Q: The target is rare lipoprotein A from Enterobacterales: MSAPAAAASGRFVVQVGAVSDQTRAQQYQQRLSQQFSVPGRVIQNGAVWRIQLGPFASKAEASALQQRLQTEAQLQSFIASAQ

The starting binder is a nanobody: DVQLQASGGGSVQAGGSLRLSCVASQNVFDSFNDGWYRQVPGSQRERVALIIDDRTDYAGSVEGRFTISRDNAKNSIYLQMNNLKPEDSAVYYCRAFFLGSYWGQGTQVTVSS

Predicted starting complex, target first:
């Protein structure tokens, strides 16, 4: 019992940034996921690794996290497609 | 042990330009919520301009007048400030996010009418 279906469960992610080092991206993602109690992932895009939280089924859920990131961590973010 | 040094502030008349620089002691300006904030005495520190992934994010009051940029070869970010107004007068702080916020010591910008 091993294959997660996380990609099929949500259409929106909250992207917090990107960094050129995979290990730093994973550390940021893991810390943010722990702090905000949400899943997250790191996806390579060319020379950078994008840090994303989610996925979320609705834009409202993604927007609620976006507001928490701003007020609790002073982090700006974008809502993007999970695809 | 990240250290940030901001510079380039000064006094100018309204309509003038200044370019702020922020140099980091190590490579931390690589698209993760880095940028510039400003503060006047008695007020909260406010966002001015950030680099987030491949996008820039500006406060509405400076959009079209200020431009943030990054030079990773020099571990630096910059803020080009054009058409300055007296309400832009503040201490400007650079910020890097690396498992937490790191702030520069600030550089004063004073715009006289």
């Amino acid at each position: 019992m091993s294959a997660p279906a996380a990609a099929a469960s949500g259409r929106f992610v909250v992207q917090v940034g990107a960094v050129s080092d995979q290990t730093r991206a994973q550390q940021y993602q893991q810390r943010l996921s722990q702090q905000f109690s949400v899943p997250g992932r790191v996806i390579q895009n060319g020379a950078v690794w994008r840090i994303q939280l989610g996925p979320f089924a609705s834009k409202a859920e993604a927007s609620a996290l976006q507001q928490r990131l701003q007020t609790e961590a002073q982090l700006q973010s974008f809502i993007a497609s999970a695809q | 042990d990240v250290q940030l040094q901001a510079s380039g502030g000064g006094s100018v008349q309204a309509g003038g330009s200044l370019r702020l620089s922020c140099v980091a002691s190590q490579n931390v300006f690589d698209s993760f919520n880095d940028g510039w904030y400003r503060q006047v005495p008695g007020s909260q520190r406010e966002r001015v301009a950030l680099i987030i992934d491949d996008r820039t994010d500006y406060a509405g009051s400076v959009e079209g007048r200020f431009t943030i940029s990054r030079d990773n070869a020099k571990n630096s970010i910059y803020l080009q400030m054009n058409n300055l107004k007296p309400e832009d007068s503040a201490v400007y702080y650079c910020r890097a996010f690396f498992l937490g916020s790191y702030w520069g010591q600030g550089t004063q910008v004073t715009v006289s009418s």

Where do they meet?

A: Along target strands bearing V16, G17, A18, R50 and F78, a helix bearing Y28, and the loop around L75 and Q76. Numbering is sequential along each chain, with no antibody scheme. All structures and binding effects here come from computation, not measurement.

Q: Binder R55, in CDR2, rests against target F78. Should R55Y go into affinity maturation?

A: Not alone; it is predicted to undermine binding severely. No reliable pose emerges, so contacts cannot explain why.

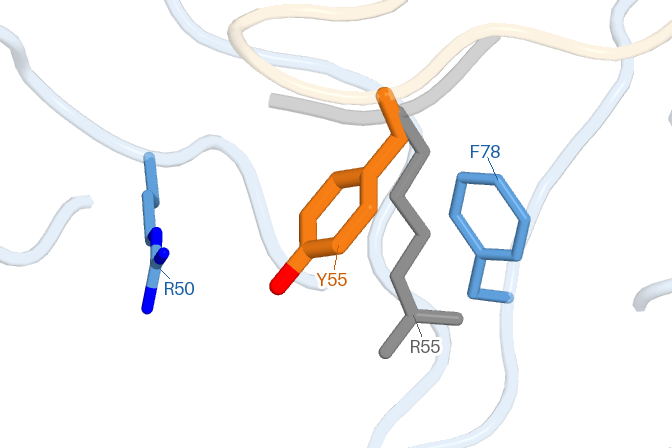
R55Y overlaid on the earlier pose near target R50 and F78, with the old side chain gray, the new orange and target residues blue. Here and below, any dashes link polar atoms that lie close in one sampled model; the text follows the consensus of the predictions, so the two can differ.

Q: Binder S31, in CDR1, shares a backbone hydrogen bond with target A18. Is S31F worse than the working design?

A: Yes, predicted binding is worse. The ring reaches target V19, Y28 and I51, but binder R47 leaves target Q76, perhaps a cost of fitting it in.

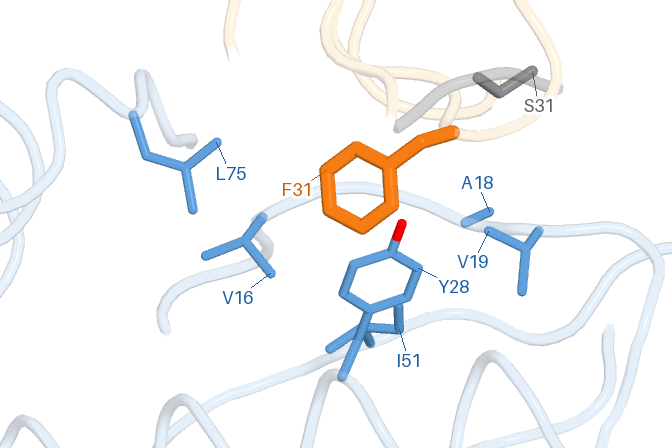
S31F beside target A18, V19, Y28 and I51.

Q: Binder D53 hydrogen-bonds to target Q15 and forms a salt bridge with target R50. D53H: gain, loss, or wash?

A: A large predicted loss, with no dependable pose. Histidine lacks the negative charge that probably suits that arginine.

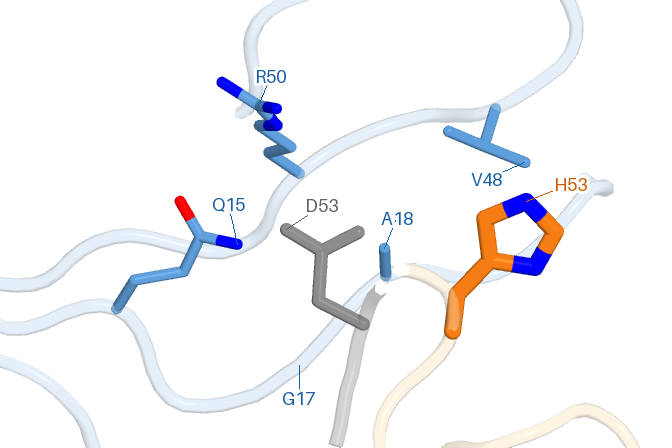
D53H near target Q15, A18 and R50.

Q: Binder D30 touches target V19, S20 and R24. Should D30L+D53N go forward?

A: No; modelled binding falls sharply, and the pose is uncertain. Both replacements remove charges paired with target arginines, so either could be responsible.

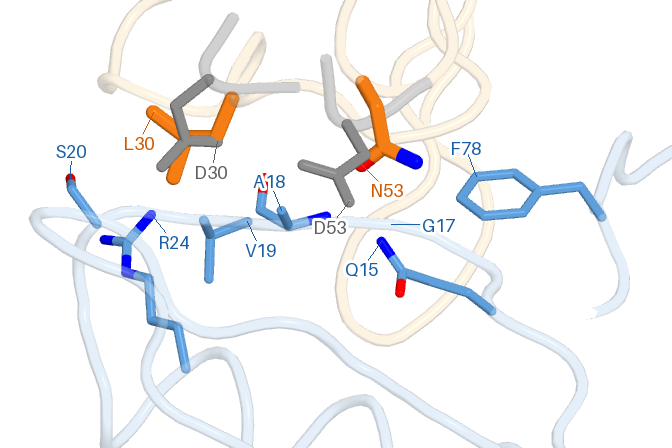
D30L+D53N near target Q15, S20 and R24.

Q: Binder S31, R55 and L99 meet target A18, F78 and Y28, respectively. Is S31F+R55Y+L99E worse?

A: No, it is predicted to be far better and becomes the working design. Binder F31 keeps the backbone bond and nestles among target V16, G17, V19, Y28 and I51, where binder F32 sat; that ring moves to target A18 and V48. Binder Y55 and E99 retain their positions' partners, while binder D30 releases target S20. Since S31F and R55Y each hurt alone, the replacements apparently depend on one another.

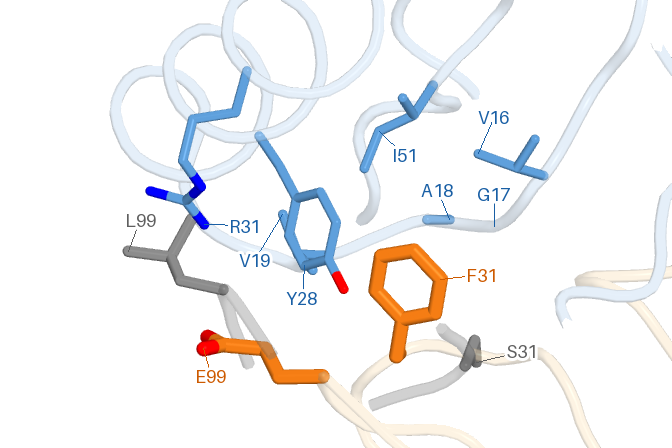
S31F and L99E with target V16, G17, Y28 and I51.

Q: Binder L50 touches target Q76, D53 now engages target N45 and R50, and binder R95 bonds to target Q74's backbone. L50I+D53G+R95Y: gain, loss, or wash?

A: A heavy computed loss, leaving no convincing pose. Losing polar anchors is a plausible cause, though the replacements cannot be separated.

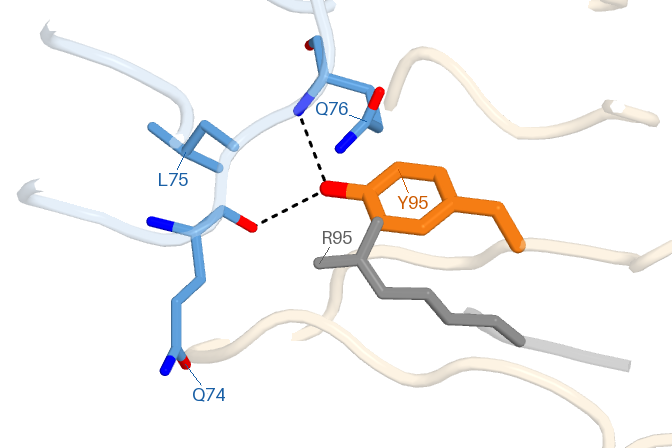
R95Y beside target Q74, L75 and Q76.

Q: Binder I52 lies against target S77 and F78, and binder Y55 shares that ring. Should I52L+Y55R advance?

A: No; predicted binding weakens. Both still reach target F78, but binder F31 loses target V16, G17 and Y28, suggesting that CDR2 changes can unsettle CDR1.

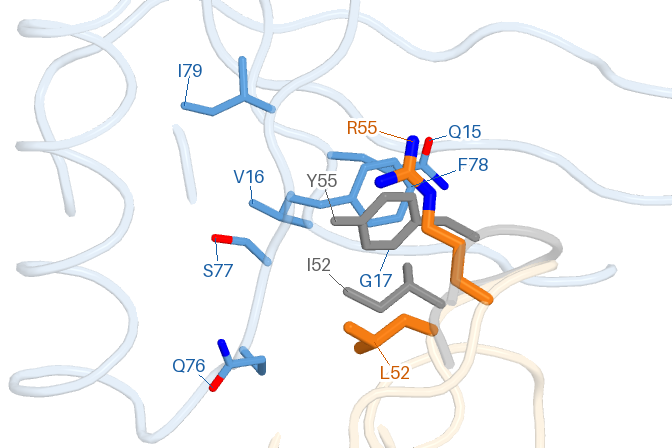
I52L+Y55R near target Q76, S77 and F78.

Q: Binder S101, in CDR3, only grazes target Q74. Is the S101G mutant worse?

A: Yes, it is modelled as worse. Glycine has no lasting target contact, and binder E99 comes away from target Y28. Added loop flexibility may be responsible.

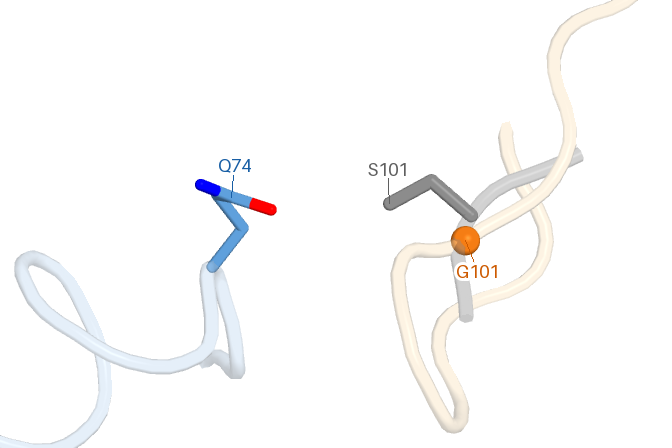
S101G near target Q74.

Q: Binder I52 and Y55 meet target F78, and binder E99 meets target Y28. Quick check on I52N+Y55S+E99F?

A: A large predicted loss, with no settled pose. Small polar side chains probably cover target F78 poorly; the contribution of E99F is unclear.

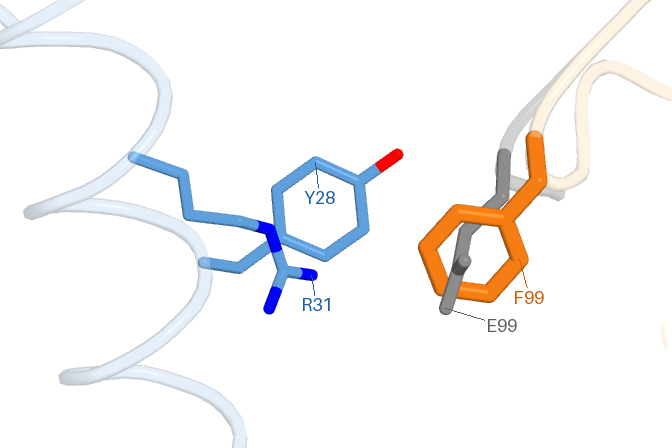
E99F overlaid on the earlier pose near target Y28 and R31.

Q: Binder F31 fills the patch around target V16, while binder Y55 and F97 touch target F78 and L75. Is F31G+Y55W+F97M worth advancing?

A: No; it is expected to damage binding badly, and its placement is unresolved. Removing binder F31's ring is a likely contributor, though not isolated here.

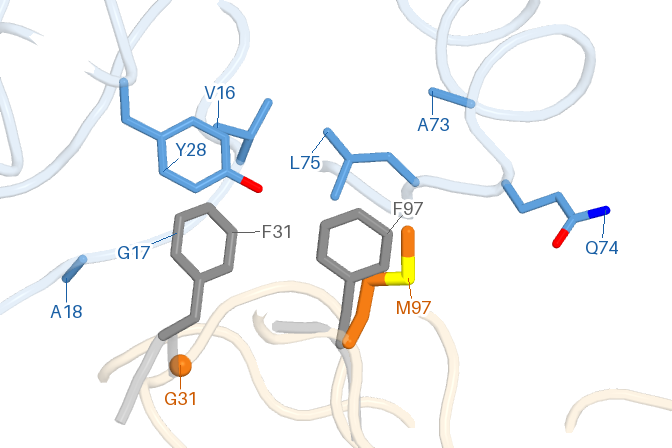
F31G and F97M overlaid on the earlier pose near target V16, Y28 and L75.

Q: Binder F32 contacts target A18 and V48, and binder Y55 target F78. Is F32L+Y55R worse?

A: Yes, far worse by prediction. The arginine keeps target F78, but the leucine moves onto target G17, V19 and Y28, while binder F31 loses target V16, G17 and I51. The neighbours may be competing for one patch.

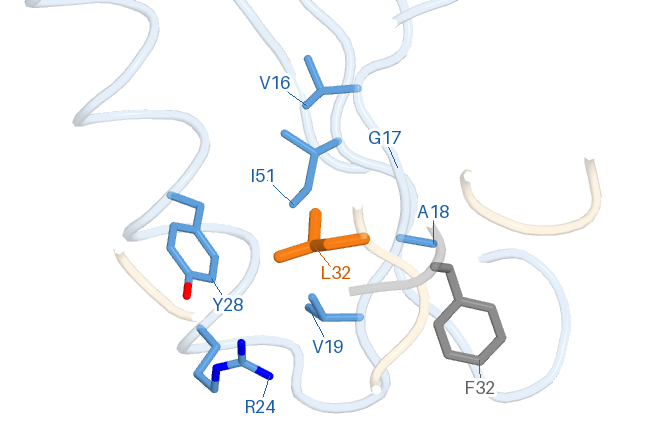
F32L near target G17, V19 and Y28.

Q: Changing those positions along with binder L50, which touches target Q76, is F32L+L50D+Y55K a gain, loss, or wash?

A: A predicted loss. The new residues touch target A18, Q76 and F78, respectively, but binder D54 loses its salt bridge to target R50, and binder R47 its hydrogen bond to target Q76. That thinner polar network may explain it.

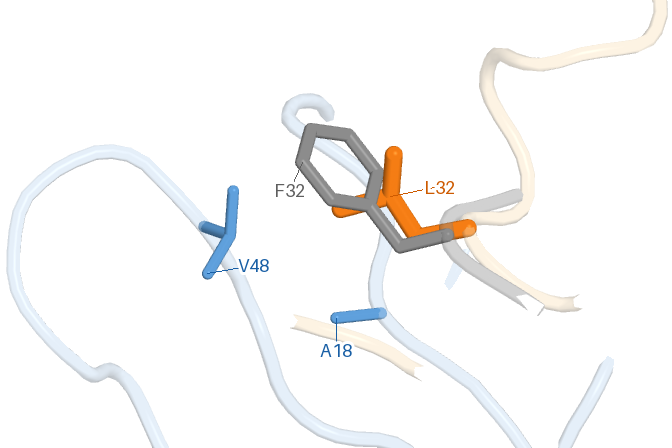
F32L beside target A18 and V48.

Q: Binder D30 now just brushes target A18 and V19, and binder F97 leans on target L75. Should D30L+F97E go in?

A: No; computed binding drops steeply. The leucine finds no stable partner, and binder F31 loses target V16 and G17. Glutamate still reaches target L75, but its charge probably suits that greasy side chain poorly.

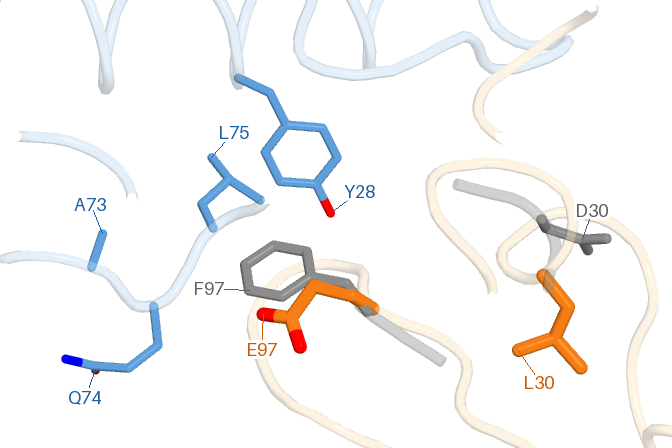
D30L+F97E with target Y28, Q74 and L75.

Q: Binder F31 occupies the target V16 patch, and binder I52 and Y55 cover target F78. Is F31S+I52N+Y55S worse?

A: Yes, much worse in the predictions. The pose shifts, binder F32 returns to target V16 and G17, and binder N52 and S55 no longer hold target F78. These polar residues seem unable to replace the hydrophobic packing.

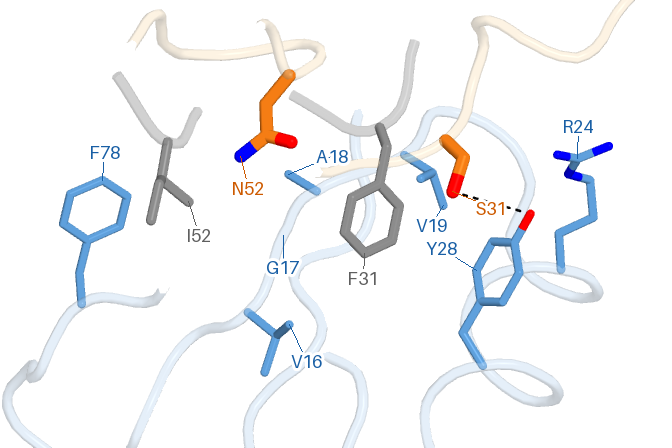
F31S and I52N with target G17, A18, Y28 and F78.

Q: Binder F31 also bonds to target A18's backbone, and binder D54 pairs with target R50. F31P+D54W: gain, loss, or wash?

A: A large modelled loss. A backbone bond remains and tryptophan reaches target F78, but that apparently cannot repay the missing phenyl ring and salt bridge.

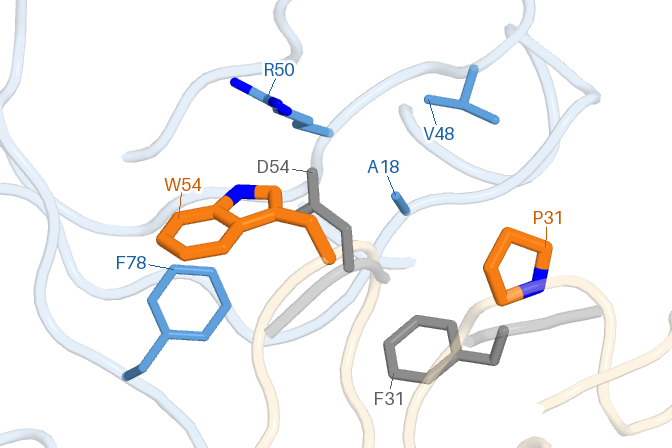
F31P+D54W near target A18, R50 and F78, with the old binder overlaid on the new pose.

Q: Binder F97 sits against target L75. Should F97Y go into maturation?

A: Yes; it is predicted to boost binding and joins the working design. Tyrosine keeps target L75, and binder F98 gains target Y28. The hydroxyl shows no new target hydrogen bond, so the benefit may come from how CDR3 settles.

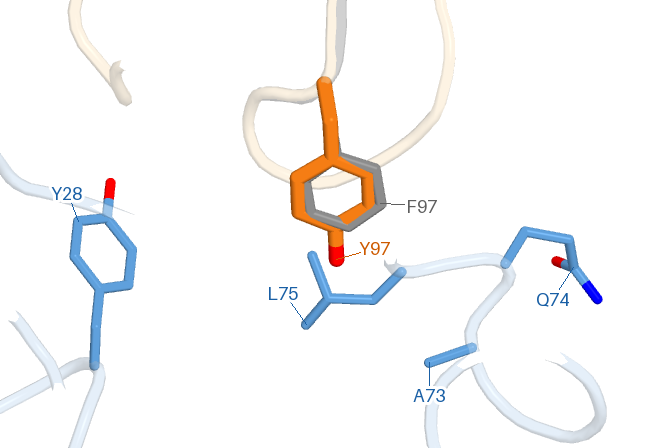
F97Y near target Y28, Q74 and L75.

Q: Binder F32 touches target A18 and V48, while binder E99 touches and hydrogen-bonds to target Y28. Is F32R+E99W worse?

A: No, predicted binding is better, and both are carried forward. Arginine keeps both contacts and adds a hydrogen bond to target A18's backbone. Tryptophan spreads across target Y28, R31 and L32. The extra bond, the broader helix coverage, or both could account for the gain.

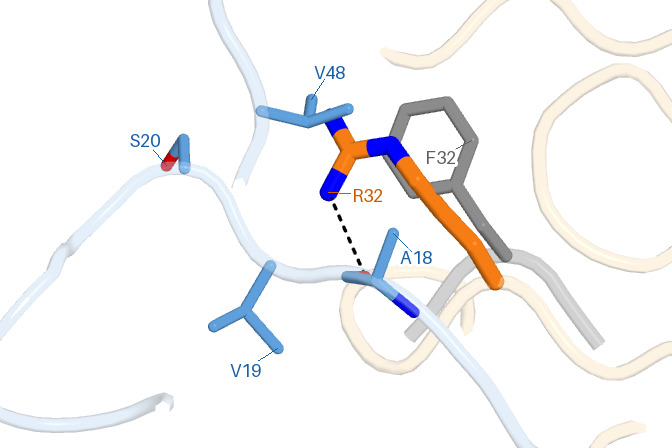
F32R beside target A18 and V48.

Q: Binder R32 and W99 hold those contacts, and binder D30 skims target A18 and V19. Quick check on D30V+R32I+W99Q?

A: A large predicted loss. All the new side chains make only glancing contact, and binder F31 loses its backbone bond to target A18. The grip on both strand and helix appears to loosen.

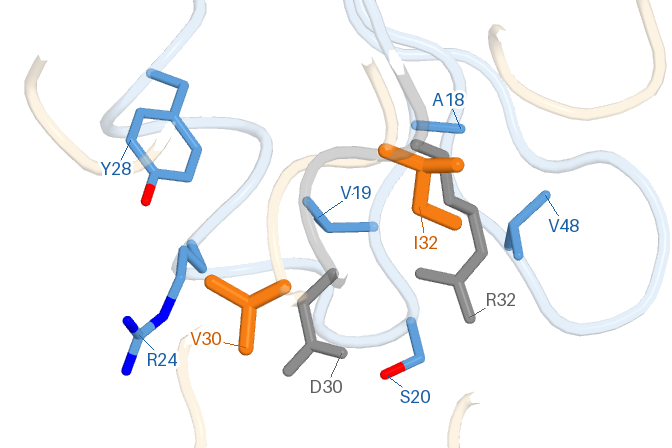
D30V and R32I near target A18, V19, S20 and R24.

Q: Binder L50 meets target Q76, and binder Y55 target F78. Should L50F+Y55K advance?

A: No; it is expected to undermine binding greatly. Both new residues reach target F78, but binder R47 loses its bond to target Q76, and binder W99 slips off target L32. Other contacts form, so the size of the drop is not well explained.

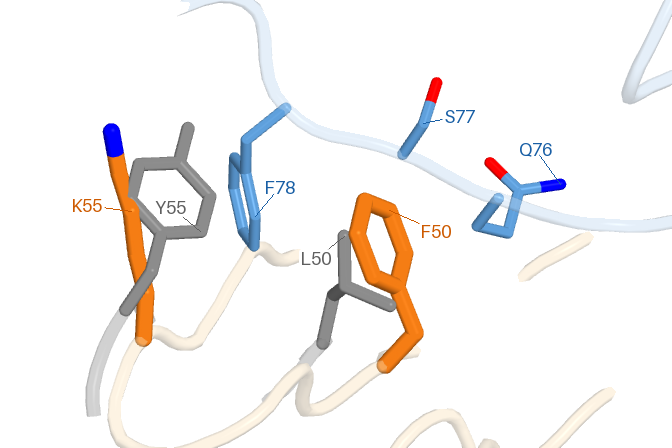
L50F+Y55K beside target Q76, S77 and F78.

Q: Which design comes out best overall?

A: The one carrying S31F+F32R+R55Y+F97Y+L99W, predicted to bind far better than the start, with a confidently modelled interface: DVQLQASGGGSVQAGGSLRLSCVASQNVFDFRNDGWYRQVPGSQRERVALIIDDYTDYAGSVEGRFTISRDNAKNSIYLQMNNLKPEDSAVYYCRAYFWGSYWGQGTQVTVSS

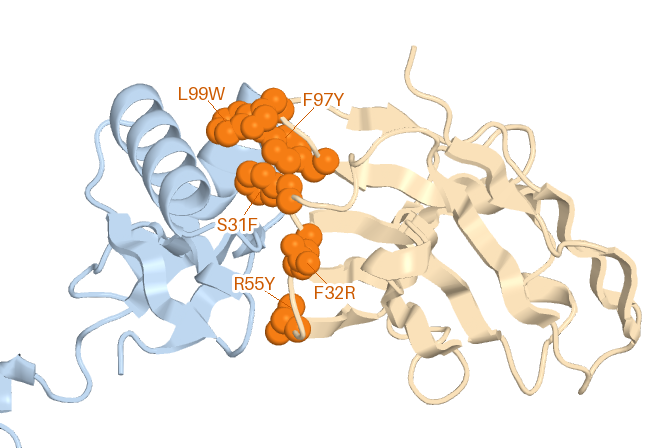
The final complex, with the target pale blue, the binder pale orange and side chains differing from the start as orange spheres.

Q: What does this target want from a binder?

A: The predictions favor phenylalanine at binder position 31, seated against target V16, G17, Y28 and I51, with a neighbour such as binder R32 reaching target A18 and V48. They favor aromatic CDR3 residues: binder Y97 on target L75, and binder W99 along the target helix. Binder I52 and Y55 supply hydrophobic cover for target F78.

Around that packing, they favor keeping acidic binder D53 and D54 beside target R50, binder R47 and L50 at target Q76, and the hydrogen bonds from binder N33 and R95 to the target backbone.

They disfavor mutants that remove those acids, put small polar residues at binder 52 and 55, or place a negative charge at binder 97 or glycine at 101. Most of this evidence comes from combined replacements, and context matters: binder F31 and Y55 belong to the best design, yet each lowers predicted binding when added alone to the start.